The starting design is a 125-residue nanobody modelled against a mostly helical surface of a Fis family transcriptional regulator from Burkholderia.

Target sequence: MKPRKIVARSKFDLLPLPAADRDRISLECHLALCTLQAGQGDRHTLVGLTHALVAAYFLLEAGVEDGPESRDTFTAAQEAINQCDSGAIVDGRCAPATATSTAAIGGLLALYDRQLRRAPRSTVAQVVGQVDAYWRKSGGATSEGESRAARAGA

Starting binder: EVQLVESGGGLVQAGGSLRLFCAASGFDDGFYAMAWLRQAPGKRREWVAYINFIGYKKYADSVRDRFTISRDNAKNTVSLQMNSLKPEDTAIYFCAARDQSFFIGVPREDDFDHWGQGTQVTVSS

All three binding loops take part. In CDR1, Asp29 forms a salt bridge with target Lys137. In CDR2, Phe53 and Ile54 rest on target Tyr57, while Tyr56 hydrogen-bonds to target Glu79 and Asn82. CDR3 sets Phe102 against target Thr50, Leu53, Val54 and Tyr134. Numbering runs sequentially along each chain, not by an antibody scheme.

Nothing here was measured: structures and binding outcomes are all computed.

## Round 1: Asp99 and Ser101

The prediction for p.Asp99Tyr/p.Ser101Ile is better binding, and both swaps stay. Tyr99 keeps aspartate's contact with target Lys137 and adds target Tyr134. Ile101 gives up a backbone hydrogen bond to that tyrosine and only grazes target Phe58 as the binder shifts. Extra nonpolar surface may help, though neither swap can claim the credit alone.

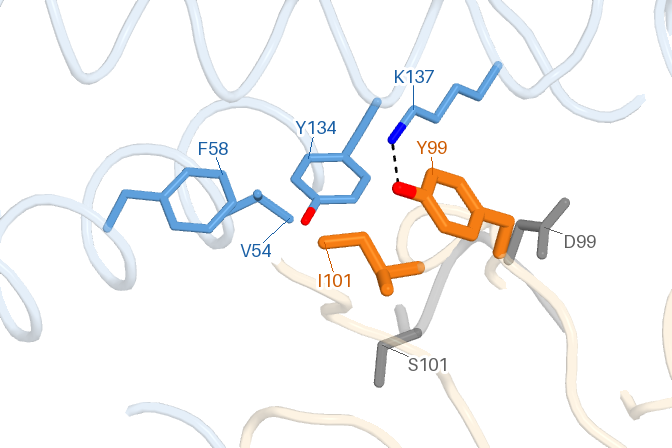
The p.Asp99Tyr/p.Ser101Ile swaps, with old side chains gray, new ones orange, and target Val54, Phe58, Tyr134 and Lys137 blue. Each close-up shows one of several predicted models, with close polar atoms joined by dashes; only those that persist from model to model count as bonds in the text.

## Round 2: Phe103, Ile104 and Asp111

Against the best design so far, p.Phe103Val/p.Ile104Leu/p.Asp111Glu ranks far lower for predicted binding and is dropped. Of the original three residues, only Ile104 has steady contacts, with target Leu46 and Asp85. The variant cannot be placed reliably, so contacts cannot explain the loss.

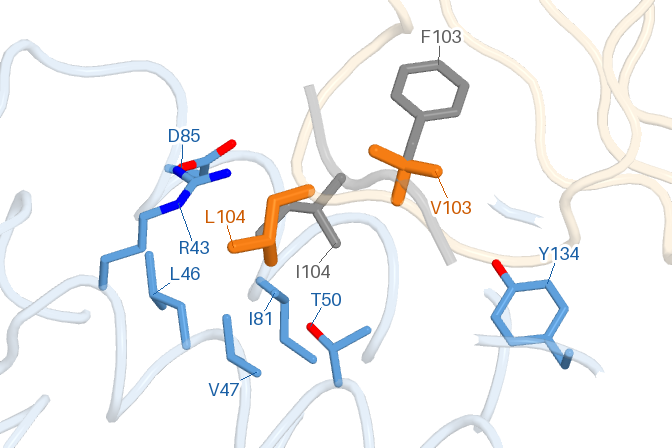
The p.Phe103Val/p.Ile104Leu swaps with target Arg43, Leu46 and Asp85.

## Round 3: Gln100, Phe102 and Asp110

Applying p.Gln100Ser/p.Phe102Pro/p.Asp110Glu yields a tighter predicted binder, and all three carry forward. Where Gln100 brushed target Ser138, Ser100 makes a backbone hydrogen bond to target Tyr134. Pro102 keeps contact with that tyrosine and trades target Val54 for Thr50, while Glu110 has no steady partner. Serine and rigid proline may together shape the loop favorably.

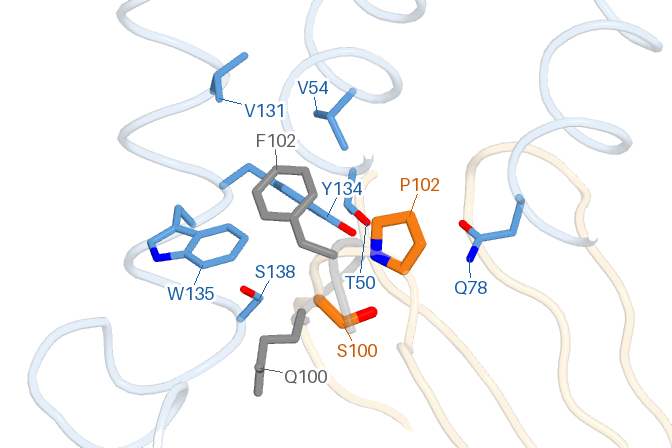
The p.Gln100Ser/p.Phe102Pro swaps with target Thr50, Val54, Tyr134 and Ser138.

## Round 4: Gly30 and Pro102

The model says p.Gly30Arg/p.Pro102Arg strengthens the interface, so both are kept. In a shifted pose, Arg30 reaches where glycine could not, hydrogen-bonding to target Tyr57 and forming a salt bridge with target Glu61. Arg102 still touches target Thr50 and pairs with target Asp85. The new charge pairs plausibly outweigh its closeness to positively charged target Arg43.

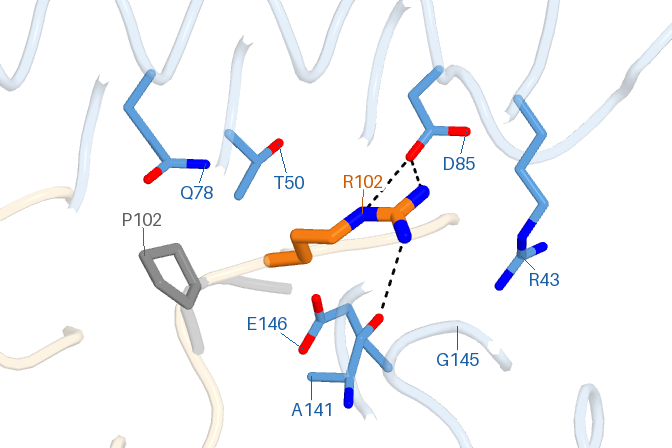
The p.Pro102Arg swap with target Arg43, Thr50 and Asp85.

## Round 5: Phe31, Phe53 and Ser100

The p.Phe31Gln/p.Phe53Tyr/p.Ser100Gly variant is predicted to bind far less tightly and is discarded. The two phenylalanines had covered an aromatic patch of target Tyr57, Phe58 and Tyr134. More polar replacements and a flexible glycine could disturb that fit, but with no trustworthy pose this remains a guess.

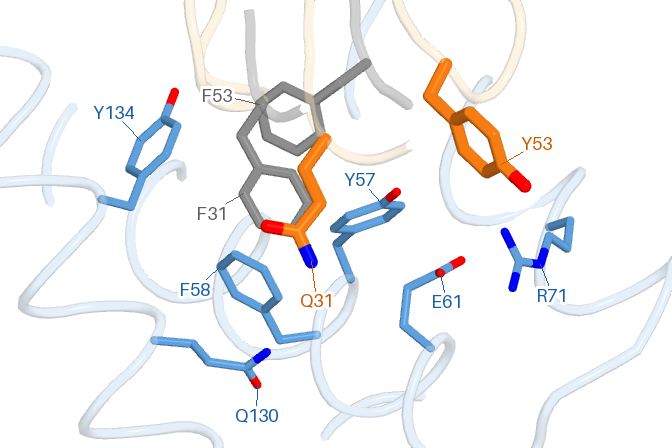
The p.Phe31Gln/p.Phe53Tyr swaps with target Tyr57, Phe58 and Tyr134.

## Round 6: Phe31, Phe53 and Ile101

Put p.Phe31Gly/p.Phe53Thr/p.Ile101Leu into the binder and predicted affinity falls sharply, so none stays. Both rings go, along with an isoleucine that by now lies against target Leu53, Val54 and Tyr134. Lost hydrophobic packing is a reasonable suspect, although no dependable structure emerges.

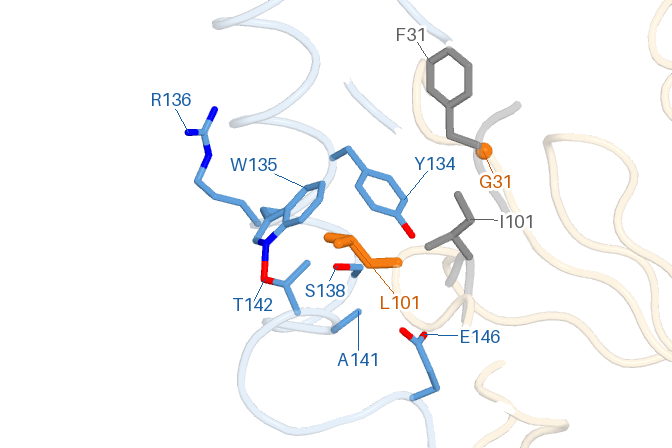
The p.Phe31Gly/p.Ile101Leu swaps laid onto the earlier design's pose, with target Tyr134 and Trp135.

## Round 7: Arg98, Ile101 and Arg102

For p.Arg98Val/p.Ile101Ser/p.Arg102Ala, the computed call is worse, and the set is dropped. Position 98 only skims the target either way. As the pose shifts, Ser101 loses isoleucine's packing and backbone hydrogen bond, and Ala102 loses the salt bridge to target Asp85. Either loss could matter.

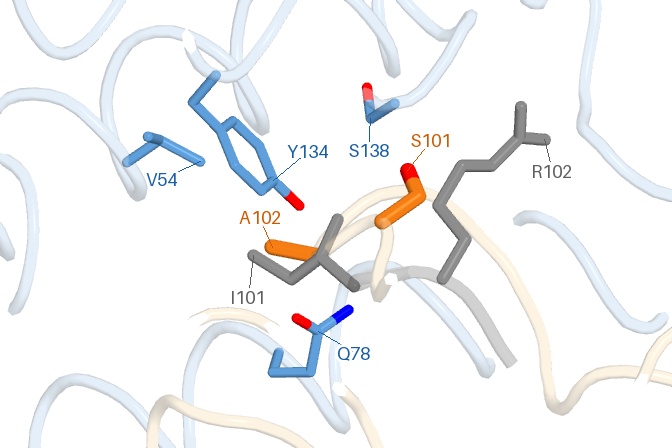
The p.Ile101Ser/p.Arg102Ala swaps with target Val54, Gln78 and Tyr134, the old binder laid onto the new pose.

## Round 8: Phe103

Compared with the best design so far, p.Phe103Val ranks lower for predicted binding, so Phe103 remains. It hardly touches target Asn82, whereas Val103 gains a backbone hydrogen bond there. That does not explain the decline, though the shifted pose suggests the ring may support the loop's shape.

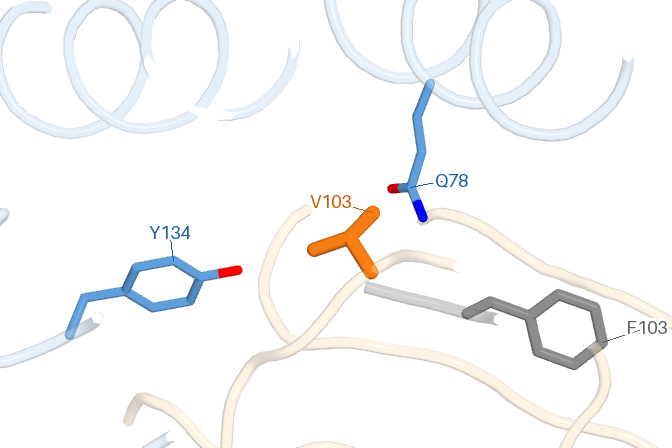
The p.Phe103Val swap with target Gln78 and Tyr134, the old binder laid onto the new pose.

## Round 9: Asp28

Making p.Asp28Glu gives a tighter predicted binder, which becomes the best design so far. Oddly, Asp28's salt bridge to target Lys137 disappears, and Glu28 finds no steady partner. The benefit seems indirect: the binder repositions, Arg30 gains a backbone hydrogen bond to target Tyr134, and Tyr32 engages target Gln78 and Tyr134. Some contacts go, including binder Phe31's with target Phe58.

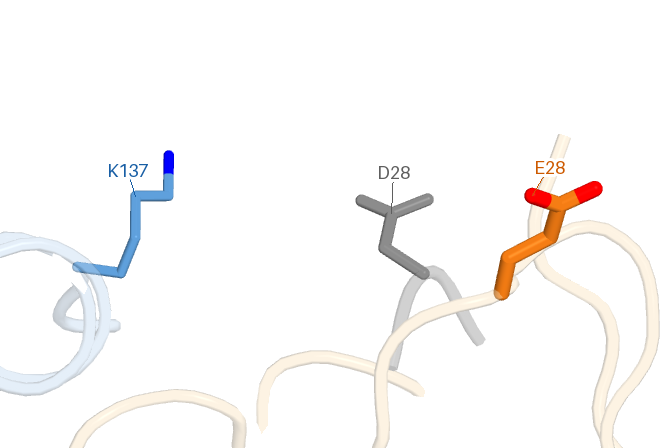
The p.Asp28Glu swap with target Lys137.

## Round 10: Ile101 and Arg102

According to the model, p.Ile101Gly/p.Arg102Pro greatly weakens the interface, and neither is kept. Ile101 had nestled against target Val54, Tyr134 and Trp135; glycine merely brushes the tryptophan in a shifted pose. Pro102 meets target Thr50, replacing an arginine whose contacts had become glancing. Since an earlier design accommodated that proline, losing isoleucine is the likelier cause, though it is not isolated.

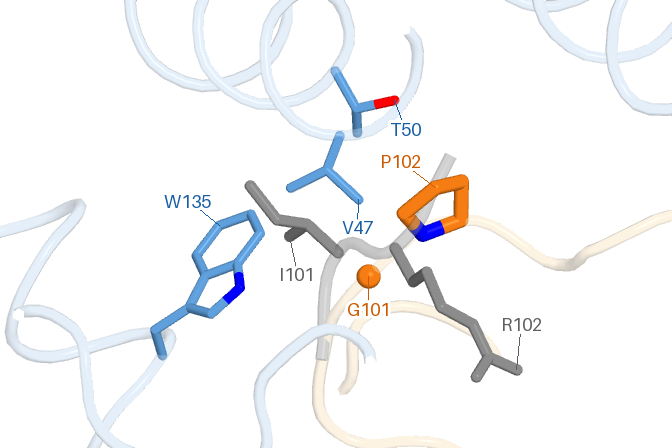
The p.Ile101Gly/p.Arg102Pro swaps with target Val47, Thr50 and Trp135, the old binder laid onto the new pose.

## Round 11: Ile104

The p.Ile104Leu variant is expected to bind about as tightly as the best design so far and is not adopted. Isoleucine lightly touches target Arg43 and Asp85, leucine only the latter. With so little contact, branching appears to matter little.

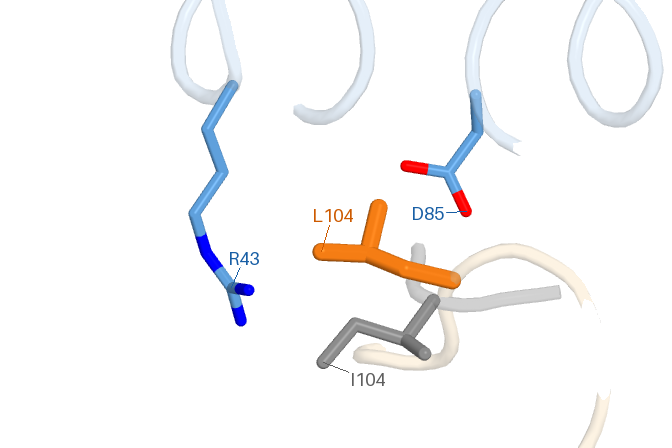
The p.Ile104Leu swap with target Arg43 and Asp85.

## Round 12: Asn52, Ile104 and Glu110

With p.Asn52Tyr/p.Ile104Pro/p.Glu110Thr in the binder, predicted affinity holds, and the swaps are set aside. Tyr52 replaces a hydrogen bond to target Gln78 with packing and bonds to target Asn82. Pro104 settles against target Arg43, Leu46 and Val47, while position 110 stays unengaged. Binder Tyr56, however, loses its hydrogen bonds, perhaps cancelling the gains.

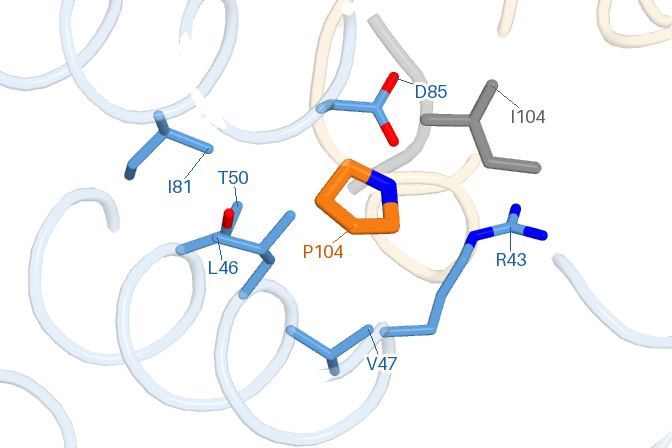
The p.Ile104Pro swap with target Arg43, Leu46 and Val47.

## Round 13: Arg30 and Ser100

The prediction for p.Arg30Tyr/p.Ser100Phe is far worse, so both are dropped. Neutral Tyr30 reduces the salt bridge with target Glu61 to a hydrogen bond. Phe100 bonds to target Tyr134 through its backbone but lacks the hydroxyl serine used there. The pose shifts and binder Tyr32 loses its contacts, suggesting that the original pair helps position the loops.

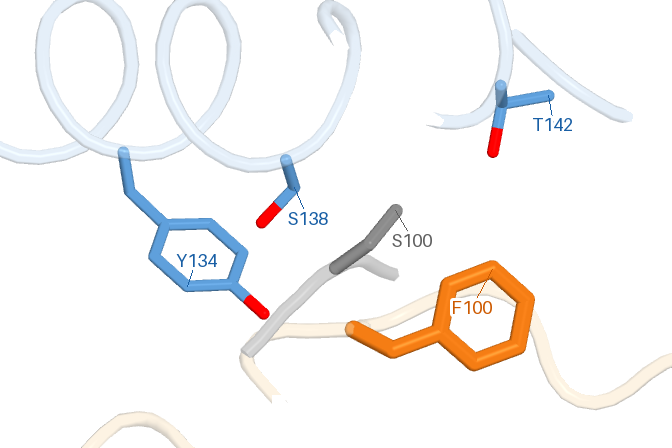
The p.Ser100Phe swap with target Tyr134, Ser138 and Thr142, the old binder laid onto the new pose.

## Round 14: Ser100 and Ile104

Beside the best design so far, p.Ser100Pro/p.Ile104Leu ranks far lower for modelled binding and is rejected. Pro100 lies against target Tyr134, Lys137 and Ser138 but cannot donate serine's hydrogen bond, and binder Arg30 and Tyr32 also let go of that tyrosine. Leu104 makes only faint contacts and was neutral alone, which points toward the proline.

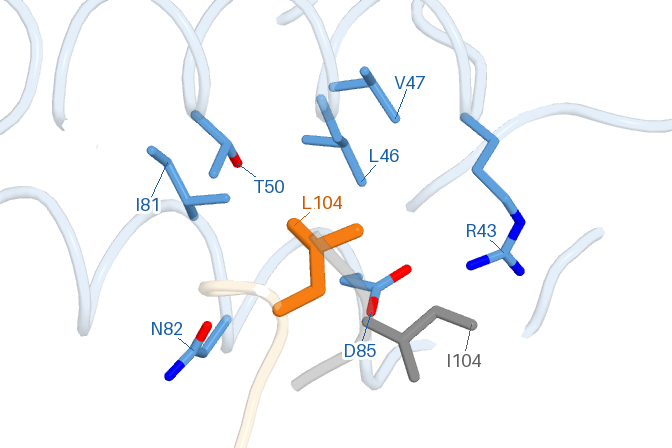
The p.Ile104Leu swap with target Leu46, Val47, Thr50 and Asp85.

## Round 15: Tyr99

Applying p.Tyr99Ile yields roughly equivalent predicted binding, so Tyr99 stays. Isoleucine keeps the contact with target Lys137 but loses target Tyr134. Binder Asp29 regains its salt bridge to that lysine while several other contacts fade. A ring seems optional here.

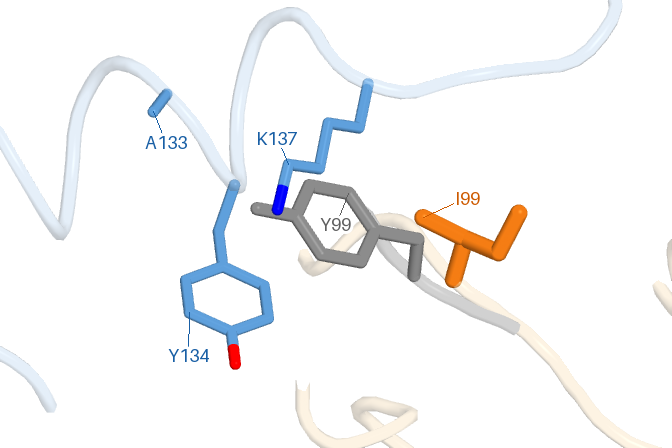
The p.Tyr99Ile swap with target Ala133, Tyr134 and Lys137.

## Round 16: Arg30 and Ile101

The model says p.Arg30Leu/p.Ile101Leu severely weakens the interface, and neither carries forward. Leu30 cannot pair with target Glu61 and loses steady contact altogether. In the shifted pose, Leu101 holds target Tyr134 but no longer fits against target Val54 or Trp135. Lost charge and altered branching may both contribute.

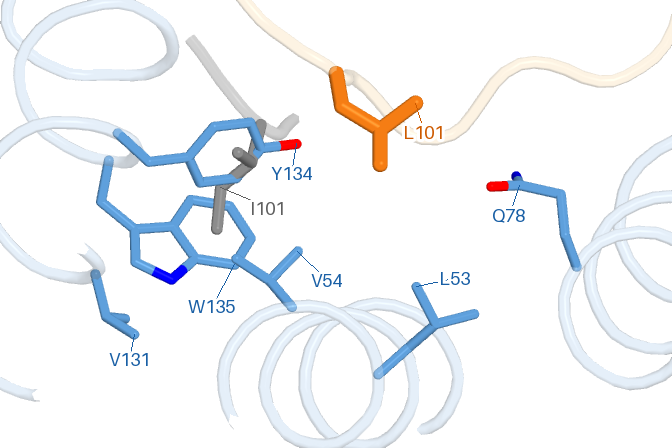
The p.Ile101Leu swap with target Val54, Tyr134 and Trp135.

## Round 17: Phe53 and Tyr56

The p.Phe53Val/p.Tyr56Thr variant is predicted to bind less tightly and is not kept. Val53 retains target Val54 and Phe58 but loses target Tyr57 and Tyr134. Thr56 still meets target Gln78 but forfeits the hydrogen bonds to target Glu79 and Asn82. Both replacements probably lack the rings' reach.

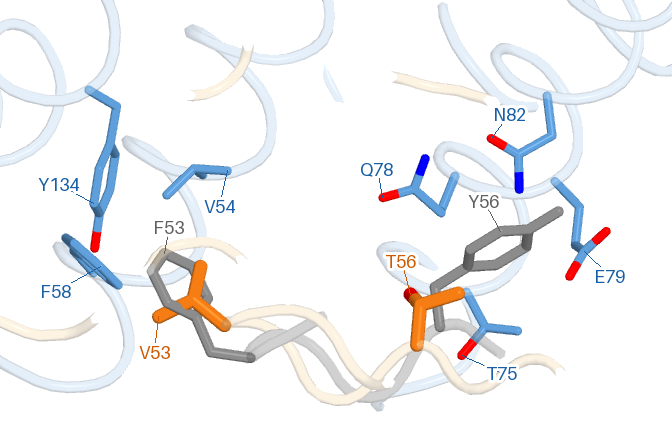
The p.Phe53Val/p.Tyr56Thr swaps with target Val54, Phe58, Gln78, Glu79 and Asn82.

## What this target wants

The best design overall comes from round 9 and ranks far above the start in predicted binding, with a confidently modelled interface. It carries p.Asp28Glu/p.Gly30Arg/p.Asp99Tyr/p.Gln100Ser/p.Ser101Ile/p.Phe102Arg/p.Asp110Glu.

Final binder: EVQLVESGGGLVQAGGSLRLFCAASGFEDRFYAMAWLRQAPGKRREWVAYINFIGYKKYADSVRDRFTISRDNAKNTVSLQMNSLKPEDTAIYFCAARYSIRFIGVPREEDFDHWGQGTQVTVSS

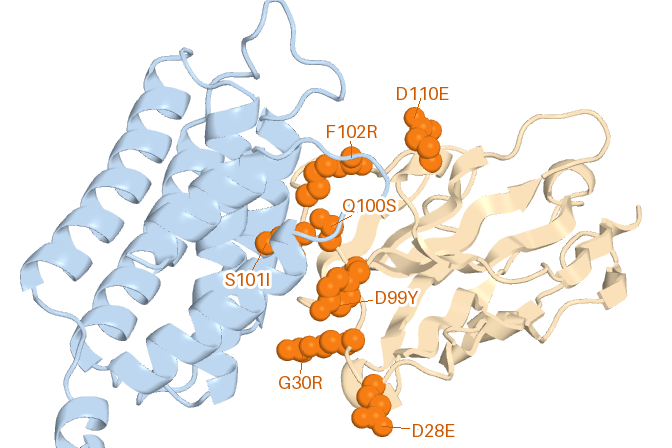
The final complex, with the target pale blue, the binder pale orange and side chains that differ from the start as orange spheres.

The predictions favor hydrophobic cover over target Val54, Tyr57, Phe58, Tyr134 and Trp135, supplied by an aromatic ring at binder position 53 and isoleucines at 54 and 101. Around it they favor matched polar partners: positive Arg30 for target Glu61, small Ser100 for the backbone of target Tyr134, Tyr32 and Asn52 for target Gln78, and Tyr56 for target Glu79 and Asn82. Binder Glu28 and Phe103 are preferred despite little direct contact, while positions 99 and 104 tolerate the nonpolar alternatives tried.

The changes to avoid are removing the charge at binder position 30, replacing Phe53 or Ile101, and putting glycine, proline or a bulky ring at 100. All of these were tried alongside other swaps, so the predicted cost of each alone remains uncertain.